# Mutating a helical minibinder against YdaT

The target was a bacterial toxin YdaT domain-containing protein, or possibly one domain of it. Its binding site ran mainly along a helical surface where small alanines lay among larger hydrophobic residues, with charged side chains at intervals.

Target sequence: MEIKHEHMEAVLLAWAGKKDQRRVADAIAEQYSQLGGGDLKIKPGKTWLNQQNIFHRWLKGENPDQREKIRQLTPAILRAMPRSVRHRLSIYDTLERRAMQAAQDALGAAIDAHDDAIESLYSKVQARSGSGPTGTQQYH

Starting binder, 77 residues: GRQDIIAIFREYYENIIAFFQRLIKDFTAEADEIVKEMKEKKLPGKNVVALFKAVKSILEAYLSQLQKEFKEFKAAN

Modelled complex:
């Protein structure tokens, strides 16, 4: 499905670490070639070129063109990833979504509590305000 | 009478303050758990931490205002 660029960047950088970027970039280039290739300038065996383009240009995502190149490369990236690495990509989205849900739930609970408390307060006060010359108050 | 109304307002403040205190405690525990899991999974948590700080700040500011109102209410009654 749609994968946020920032998630792909974080997982790829963690997977490759500092010393495996060339190997990972070449694995991605191999999968890109197996999928039929395209206009992206990467090629199996050109490990330095692949590293520069993927890790030092496109993955940085500083402009739309760089992000688009990663989007086009995503099928190859996913095929190159070990299952455990793909799982971490899924977990990242899940954790960010869980965090947004926790935030939404907390703010919603606060709003509901405010509304319930104010409604209860005014209802009780209204019930007691009938103690004037016209009526007997009910006290809960 | 007036004492009945005062008691109703006191209960309101006590209940809503206690609720927000519990809400903040529970939210903080859940937030810490999520951040811990992100660290264990070696995932960057900057945006999540910023979100949680903003939410906690909002809840704490509202609680602080309620506590100030309750203090003023007690002093007046």
């Amino acid at each position: 499905m749609e994968i946020k660029h920032e998630h792909m960047e974080a997982v790829l950088l963690a997977w490759a670490g500092k010393k495996d970027q060339r190997r990972v970039a070449d694995a991605i280039a191999e999968q890109y070639s197996q999928l039929g290739g395209g206009d992206l300038k990467i090629k199996p065996g050109k490990t330095w070129l692949n590293q520069q383009n993927i890790f030092h240009r496109w993955l940085k995502g500083e402009n739309p063109d760089q992000r688009e190149k990663i989007r086009q490369l995503t099928p190859a990236i996913l095929r190159a990833m070990p299952r455990s690495v793909r799982h971490r990509l899924s977990i990242y989205d899940t954790l960010e979504r869980r965090a947004m849900q926790a935030a939404q739930d907390a703010l919603g609970a606060a709003i509901d509590a405010h509304d319930d408390a104010i409604e209860s307060l005014y209802s009780k006060v209204q019930a007691r305000s009938g103690s004037g010359p016209t009526g007997t108050q009910q006290y809960h | 009478g007036r004492q009945d109304i005062i008691a109703i307002f006191r209960e309101y403040y006590e209940n809503i303050i206690a609720f927000f205190q519990r809400l903040i405690k529970d939210f903080t525990a859940e937030a810490d758990e999520i951040v811990k899991e992100m660290k264990e999974k070696k995932l960057p948590g900057k945006n999540v931490v910023a979100l949680f700080k903003a939410v906690k700040s909002i809840l704490e500011a509202y609680l602080s205002q309620l506590q100030k109102e309750f203090k003023e209410f007690k002093a007046a009654n």

The binder's first helix followed the target from Arg128 back to Ile91, a loop lay against target Tyr92, and a second helix covered target Ala99 to His114. All structures and effects on binding described here came from computation, not from experiment.

Each mutant carried two mutations in the binder and was compared with the reference, the best design up to that point. Residues numbered above 77 always belong to the target; lower numbers are the binder's unless marked otherwise.

## Glutamate in place of Ile5, tryptophan in place of Ile34

This mutant was predicted to impair binding and was set aside. Ile5 had rested on target Val125 and Arg128, whereas glutamate only grazed Arg128. Trp34 added Leu95 to its neighbours Arg98 and Ala99, but binder Glu33 lost its salt bridge to Arg98. Lost hydrophobic contact or crowding by the indole could have been responsible.

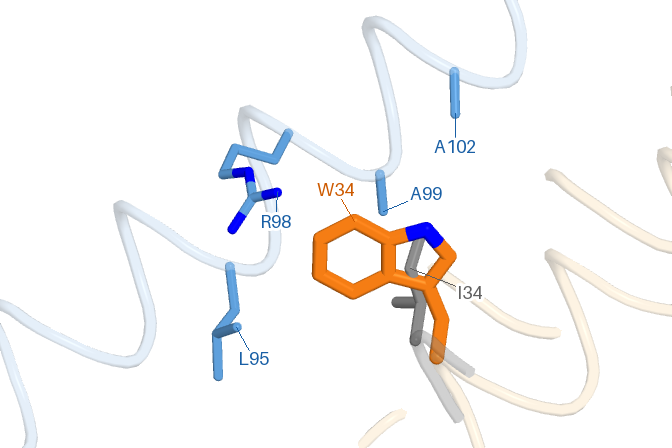
Tryptophan in place of Ile34 near target Leu95, Arg98, Ala99 and Ala102, with the old side chain gray, the new one orange and target residues blue. Here and below, any dashes link polar atoms that lie close in one sampled model; some don't hold up in repeat predictions, and the text doesn't count them.

## Proline in place of Glu11, leucine in place of Val48

Predicted binding was unchanged, so the starting design remained the reference. Proline gave up the salt bridge to target Lys124, while the longer Leu48 reached Glu96 as well as Ala99. The effects may have cancelled, or both may have been small.

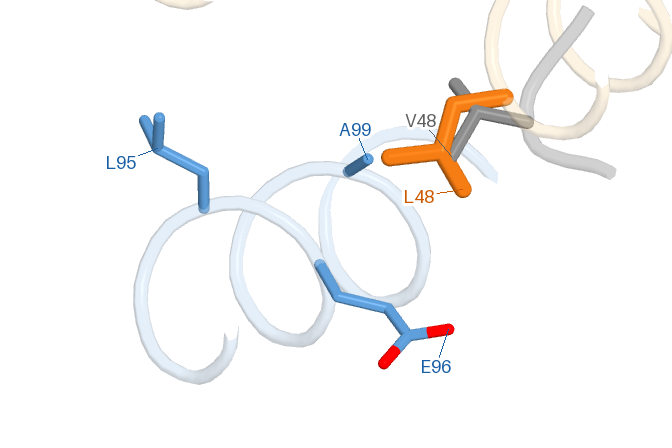
Leucine in place of Val48, with target Leu95, Glu96 and Ala99.

## Tyrosine in place of Phe27, valine in place of Leu59

The pair made no appreciable difference to predicted binding and was dropped. Tyr27 spread over target Ala102 and Ala103, besides the Ala106 that phenylalanine had touched. Position 59 was marginal with either side chain. Wider coverage of the alanines brought no net gain here.

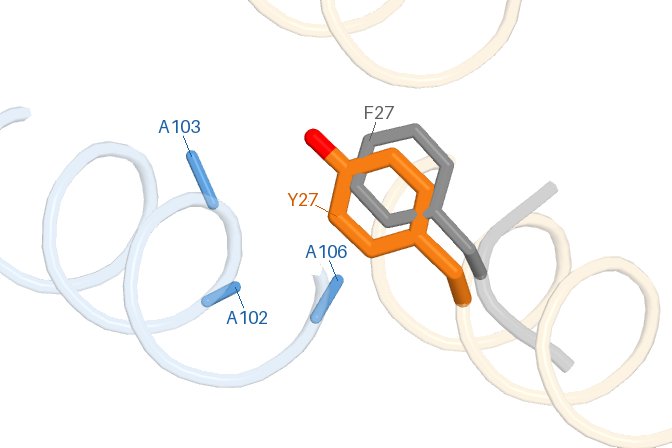
Tyrosine in place of Phe27, with target Ala102, Ala103 and Ala106.

## Aspartate in place of Glu37, tyrosine in place of Lys41

Predicted binding stayed level, and the reference stood. Though shorter, Asp37 kept both the contact with target Leu95 and the salt bridge to Arg98. Tyr41 lay against Ile91, as the lysine had, so both partnerships were preserved.

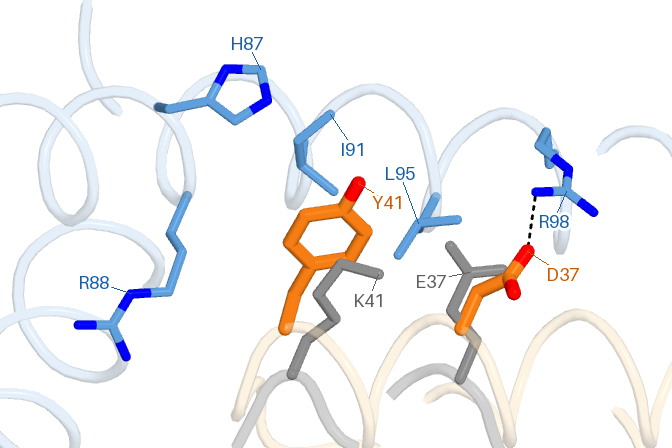
Aspartate in place of Glu37 and tyrosine in place of Lys41, with target His87, Arg88, Ile91, Leu95 and Arg98.

## Phenylalanine in place of Asp4, arginine in place of Met38

These mutations left predicted binding much as it was and were not kept. Phe4 still touched target Arg128 but could not form a salt bridge. Arg38 retained methionine's contact with Leu95 and lost the one with Tyr92. Neither lost interaction appeared essential.

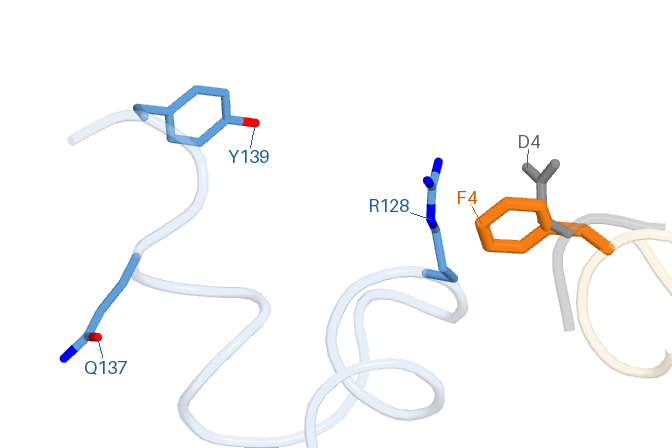
Phenylalanine in place of Asp4, with target Arg128, Gln137 and Tyr139.

## Arginine in place of Lys41, phenylalanine in place of Leu51

With predicted binding unchanged, this mutant was not adopted. Arg41 stayed on target Ile91, and Phe51 covered Met100 and Ala103 just as leucine had. Each mutation conserved the side chain's general character and found no new partner.

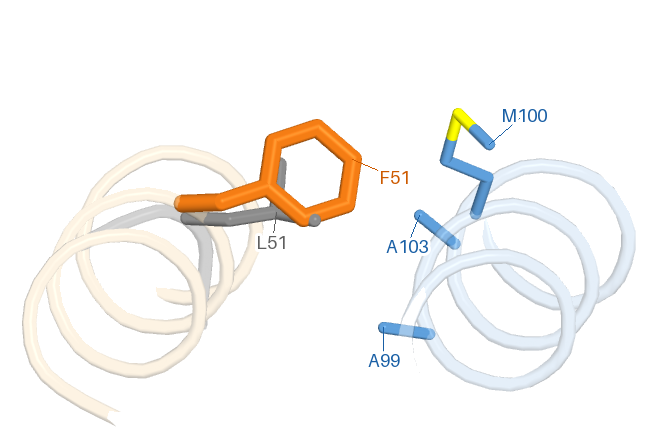
Phenylalanine in place of Leu51, with target Ala99, Met100 and Ala103.

## Valine in place of Phe27, tyrosine in place of Lys41

This combination was predicted to improve binding and became the reference. Val27 only brushed target Ala106, where phenylalanine had sat firmly. Tyr41 kept Ile91 and added a backbone hydrogen bond with Arg88. Binder Leu51 and Phe52 gained contacts with Ala99 and Ala102, respectively, although Pro44 lost its backbone hydrogen bond to Tyr92.

A smaller residue at 27 may have let the helices settle differently. Tyr41 had brought no gain alongside Asp37, however, and neither mutation was tested alone.

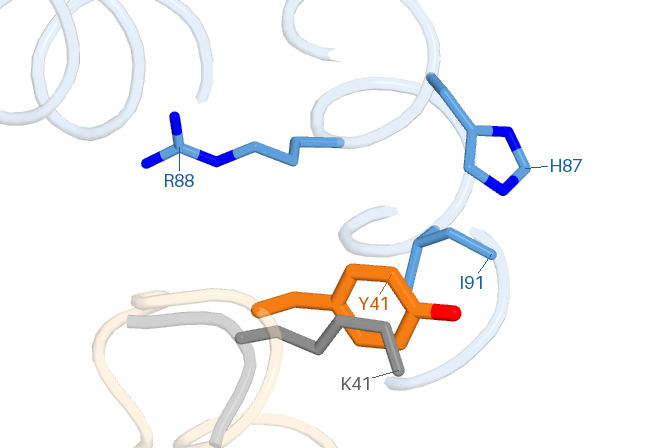
Tyrosine in place of Lys41, with target His87, Arg88 and Ile91.

## Arginine in place of Phe52, arginine in place of Tyr62

Predicted binding barely moved, leaving the Val27/Tyr41 design as the reference. Arg52 lost phenylalanine's hold on target Ala99 and Ala102, while Arg62 kept a hydrogen bond to His114 but not the packing. A new hydrogen bond from binder Asn47 to Glu96 may have compensated in part.

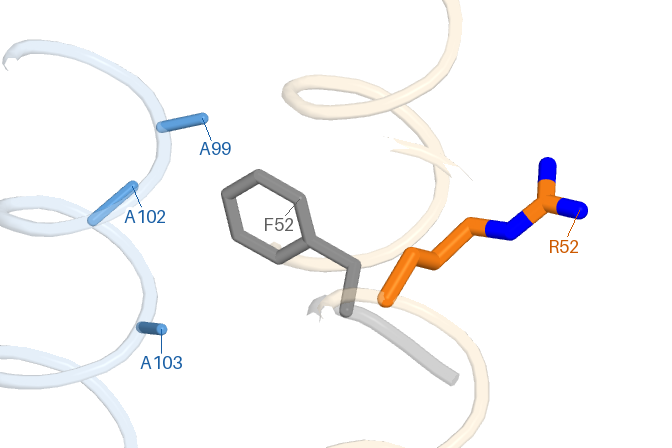
Arginine in place of Phe52, with target Ala99, Ala102 and Ala103.

## Serine in place of Glu11, aspartate in place of Glu30

No real change in binding was predicted, and neither mutation was retained. In the reference, Glu11 paired with target Lys124 and Glu30 with Arg98; the shorter replacements lost both salt bridges. Such pairs often contribute little when water competes for their charges.

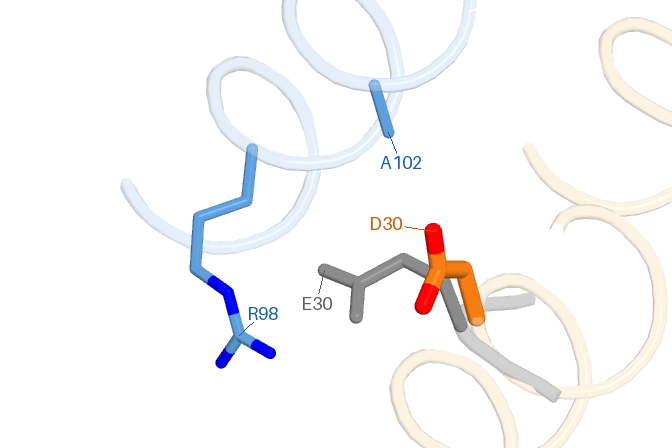
Aspartate in place of Glu30, with target Arg98 and Ala102.

## Asparagine in place of Asp4, arginine in place of Glu11

The reference again stood, as predicted binding was unchanged. Neutral Asn4 touched target Arg128 without a salt bridge, and Arg11 put a positive charge close to Lys124. Tolerance of even a charge reversal suggested that this end depended little on charge pairing.

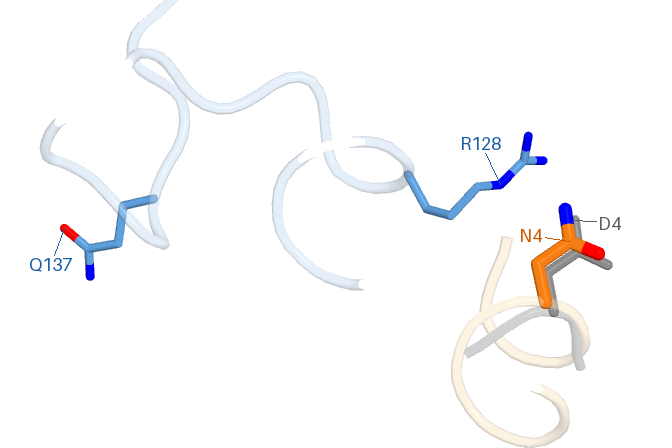
Asparagine in place of Asp4, with target Arg128 and Gln137.

## Tyrosine in place of Phe9, glutamine in place of Glu37

This mutant matched the reference in predicted binding and was not pursued. Tyr9 preserved the ring's contacts with target Leu121 and Val125. Gln37 stayed against Leu95 but surrendered the salt bridge to Arg98, another apparently dispensable ion pair.

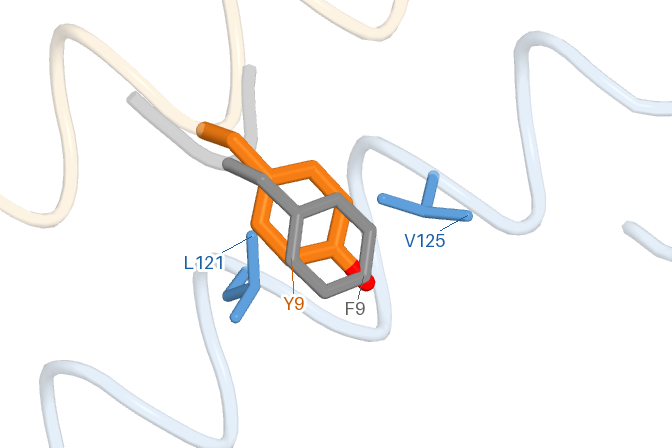
Tyrosine in place of Phe9, with target Leu121 and Val125.

## Glutamate in place of Phe9, alanine in place of Leu23

Predicted binding held steady, and the reference was kept. Glu9 lost target Val125 and scarcely reached Leu121, while Ala23 let go of Ala106 and Ala110. Binder Tyr12 and Ile16 picked up His114 as Tyr62 lost it. These contacts did not readily explain why removing two hydrophobic side chains was tolerated.

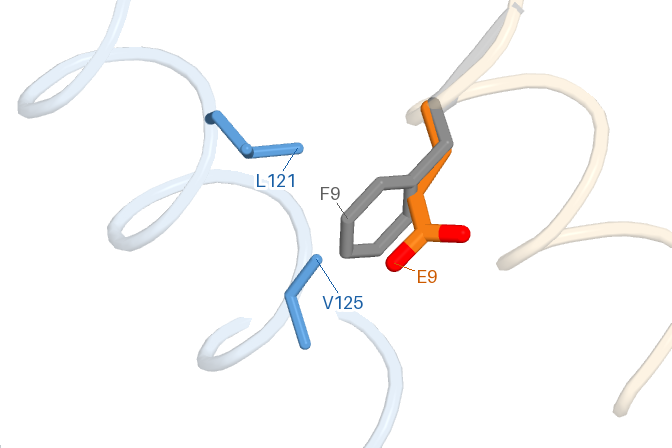
Glutamate in place of Phe9, with target Leu121 and Val125.

## Alanine in place of Leu43, threonine in place of Gly45

Predicted binding was improved, and both mutations were carried into the new reference. Leu43 had touched target Ile91 and Tyr92; alanine kept only Tyr92. Position 45, at the start of the second helix, had no steady target contact before or after.

Nearby, binder Tyr41 gained a backbone hydrogen bond with Tyr92, and Lys42 reached target Ala14, while farther away Tyr62 lost His114. A smaller side chain and a less flexible backbone may have reseated the loop, but their contributions could not be separated.

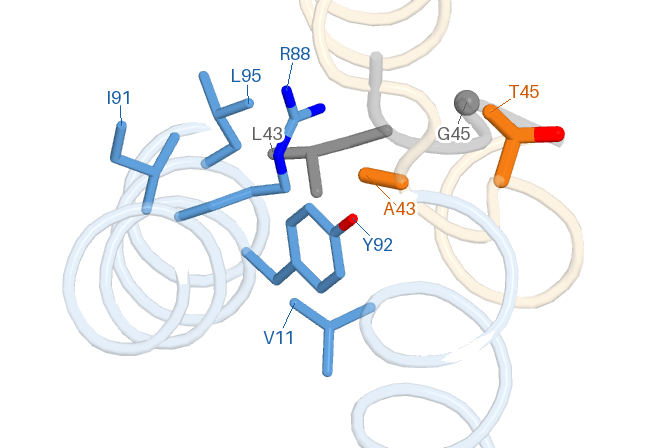
Alanine in place of Leu43 and threonine in place of Gly45, with target Val11, Arg88, Ile91, Tyr92 and Leu95.

## Phenylalanine in place of Val27, lysine in place of Glu30

The pair was neutral for predicted binding and was not kept. The restored Phe27 touched target Ala106, as valine did in this reference. Glu30 had rested on Ala102, whereas Lys30 brought a like charge near Arg98. The result argued against a strict need for a small residue at 27.

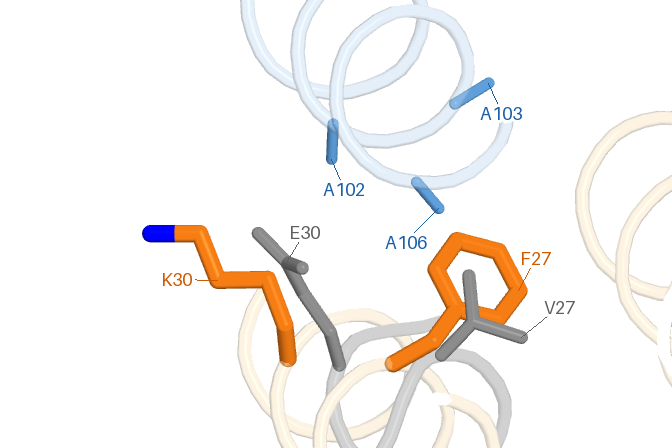
Phenylalanine in place of Val27 and lysine in place of Glu30, with target Ala102, Ala103 and Ala106.

## Isoleucine in place of Phe9, lysine in place of Ala61

Predicted binding was about the same, so the reference remained. Ile9 lost target Val125 and only skimmed Leu121, and position 61 stayed out of steady contact. As with glutamate at 9, the aromatic ring seemed expendable.

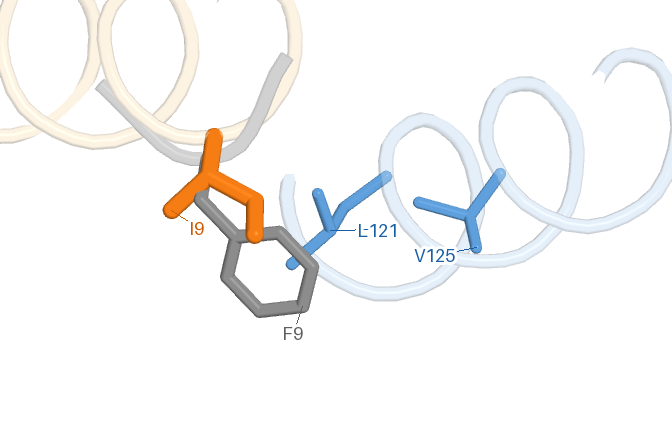
Isoleucine in place of Phe9, with target Leu121 and Val125.

## Leucine in place of Ile5, tryptophan in place of Val48

These mutations had little effect on predicted binding and were left behind. Leu5 preserved the contacts with target Val125 and Arg128. Trp48 kept Glu96 and Ala99, added a hydrogen bond to Glu96 and reached Met100. Binder Leu51 lost Met100, so the indole may partly have taken over its neighbour's role.

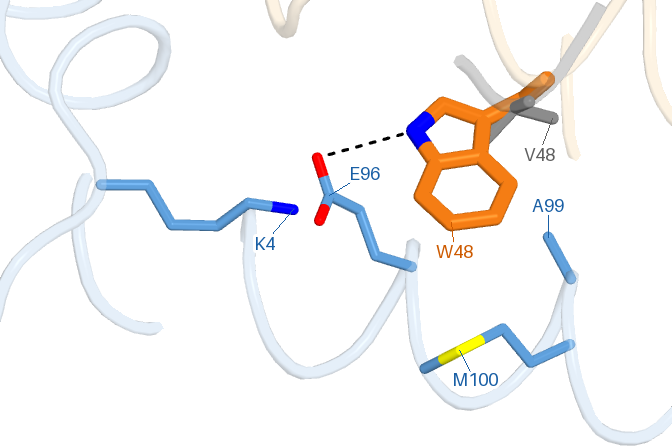
Tryptophan in place of Val48, with target Lys4, Glu96, Ala99 and Met100.

## Phenylalanine in place of Tyr12, leucine in place of Pro44

This mutant was predicted to impair binding severely and was rejected. Phe12 retained tyrosine's contacts with target Ala117, Ile118 and Leu121. Pro44 had nestled against target Glu6, His7, Ala10 and Tyr92, but leucine held none of them, and binder Lys42 lost target Ala14.

Proline's ring restricts the backbone and probably shaped the loop for this site. Its loss was the likelier cause, although a role for the Tyr12 hydroxyl was not excluded.

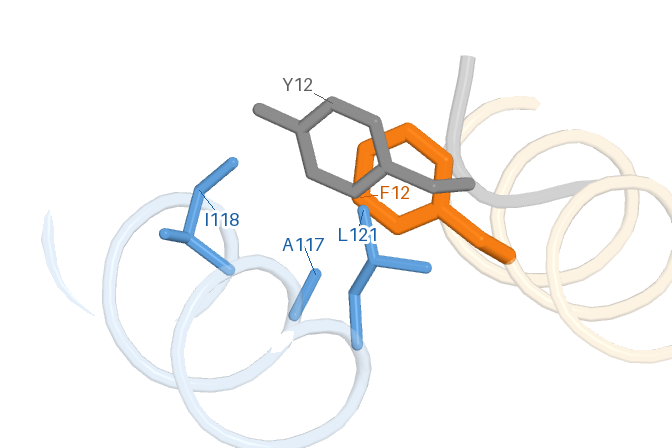
Phenylalanine in place of Tyr12, with target Ala117, Ile118 and Leu121.

## Leucine in place of Phe20, methionine in place of Leu23

Predicted binding was unchanged, and the reference stayed. Leu20 weakened the contact with target Ala110, while Met23 kept Ala110 and traded Ala106 for Ala109. This flat alanine surface appeared to accept hydrophobic side chains of different shapes.

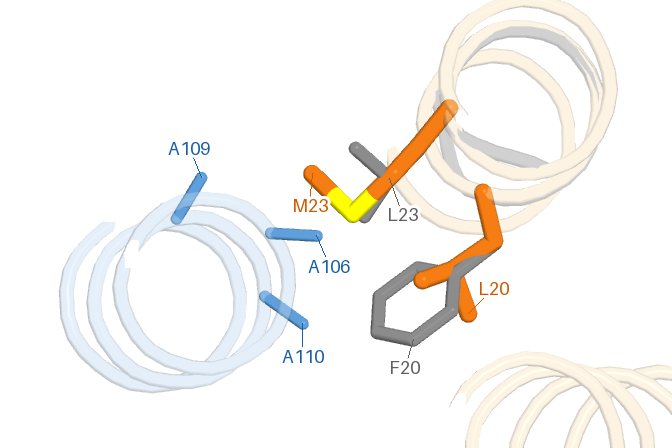
Leucine in place of Phe20 and methionine in place of Leu23, with target Ala106, Ala109 and Ala110.

## The final design and what the target wants

The best design carried Val27, Tyr41, Ala43 and Thr45. Its predicted binding was greatly improved over the start, and its interface was modelled with confidence.

Final sequence: GRQDIIAIFREYYENIIAFFQRLIKDVTAEADEIVKEMKEYKAPTKNVVALFKAVKSILEAYLSQLQKEFKEFKAAN

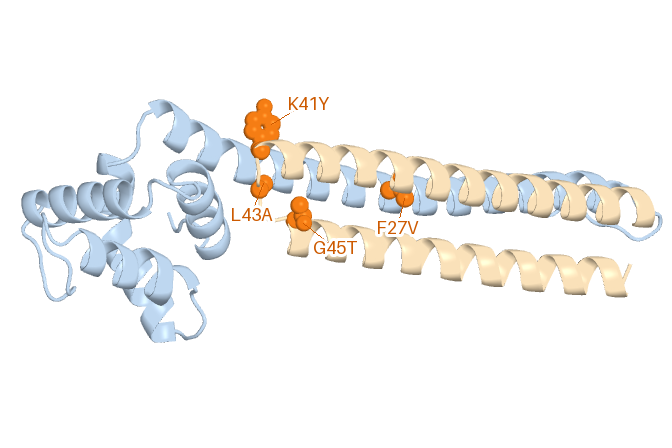
The whole final complex, with the target pale blue, the binder pale orange and the side chains that differ from the start as orange spheres.

The predictions favored a closely fitted loop, since both gains and the largest loss involved mutations at binder positions 41 to 45. The preferred arrangement had Pro44 against target Glu6, His7, Ala10 and Tyr92, a small Ala43 followed by threonine at 45, and Tyr41 on Ile91 with backbone hydrogen bonds to Arg88 and Tyr92.

Along the helices, the favored design offered a hydrophobic face: an aliphatic residue at 5 against Val125, an aromatic ring at 12 against Ala117, Ile118 and Leu121, and Ile34 on Arg98 and Ala99. Ile16, Phe19, Leu51 and Val55 covered the alanine-rich stretch between them. Positions 9, 23, 27, 48 and 52 tolerated varied side chains, and the salt bridges from 4, 11, 30 and 37 appeared optional.

The predictions argued most strongly against replacing Pro44, and also against combining a charge at 5 with a bulky ring at 34. Because mutations came in pairs, these preferences remained inferences.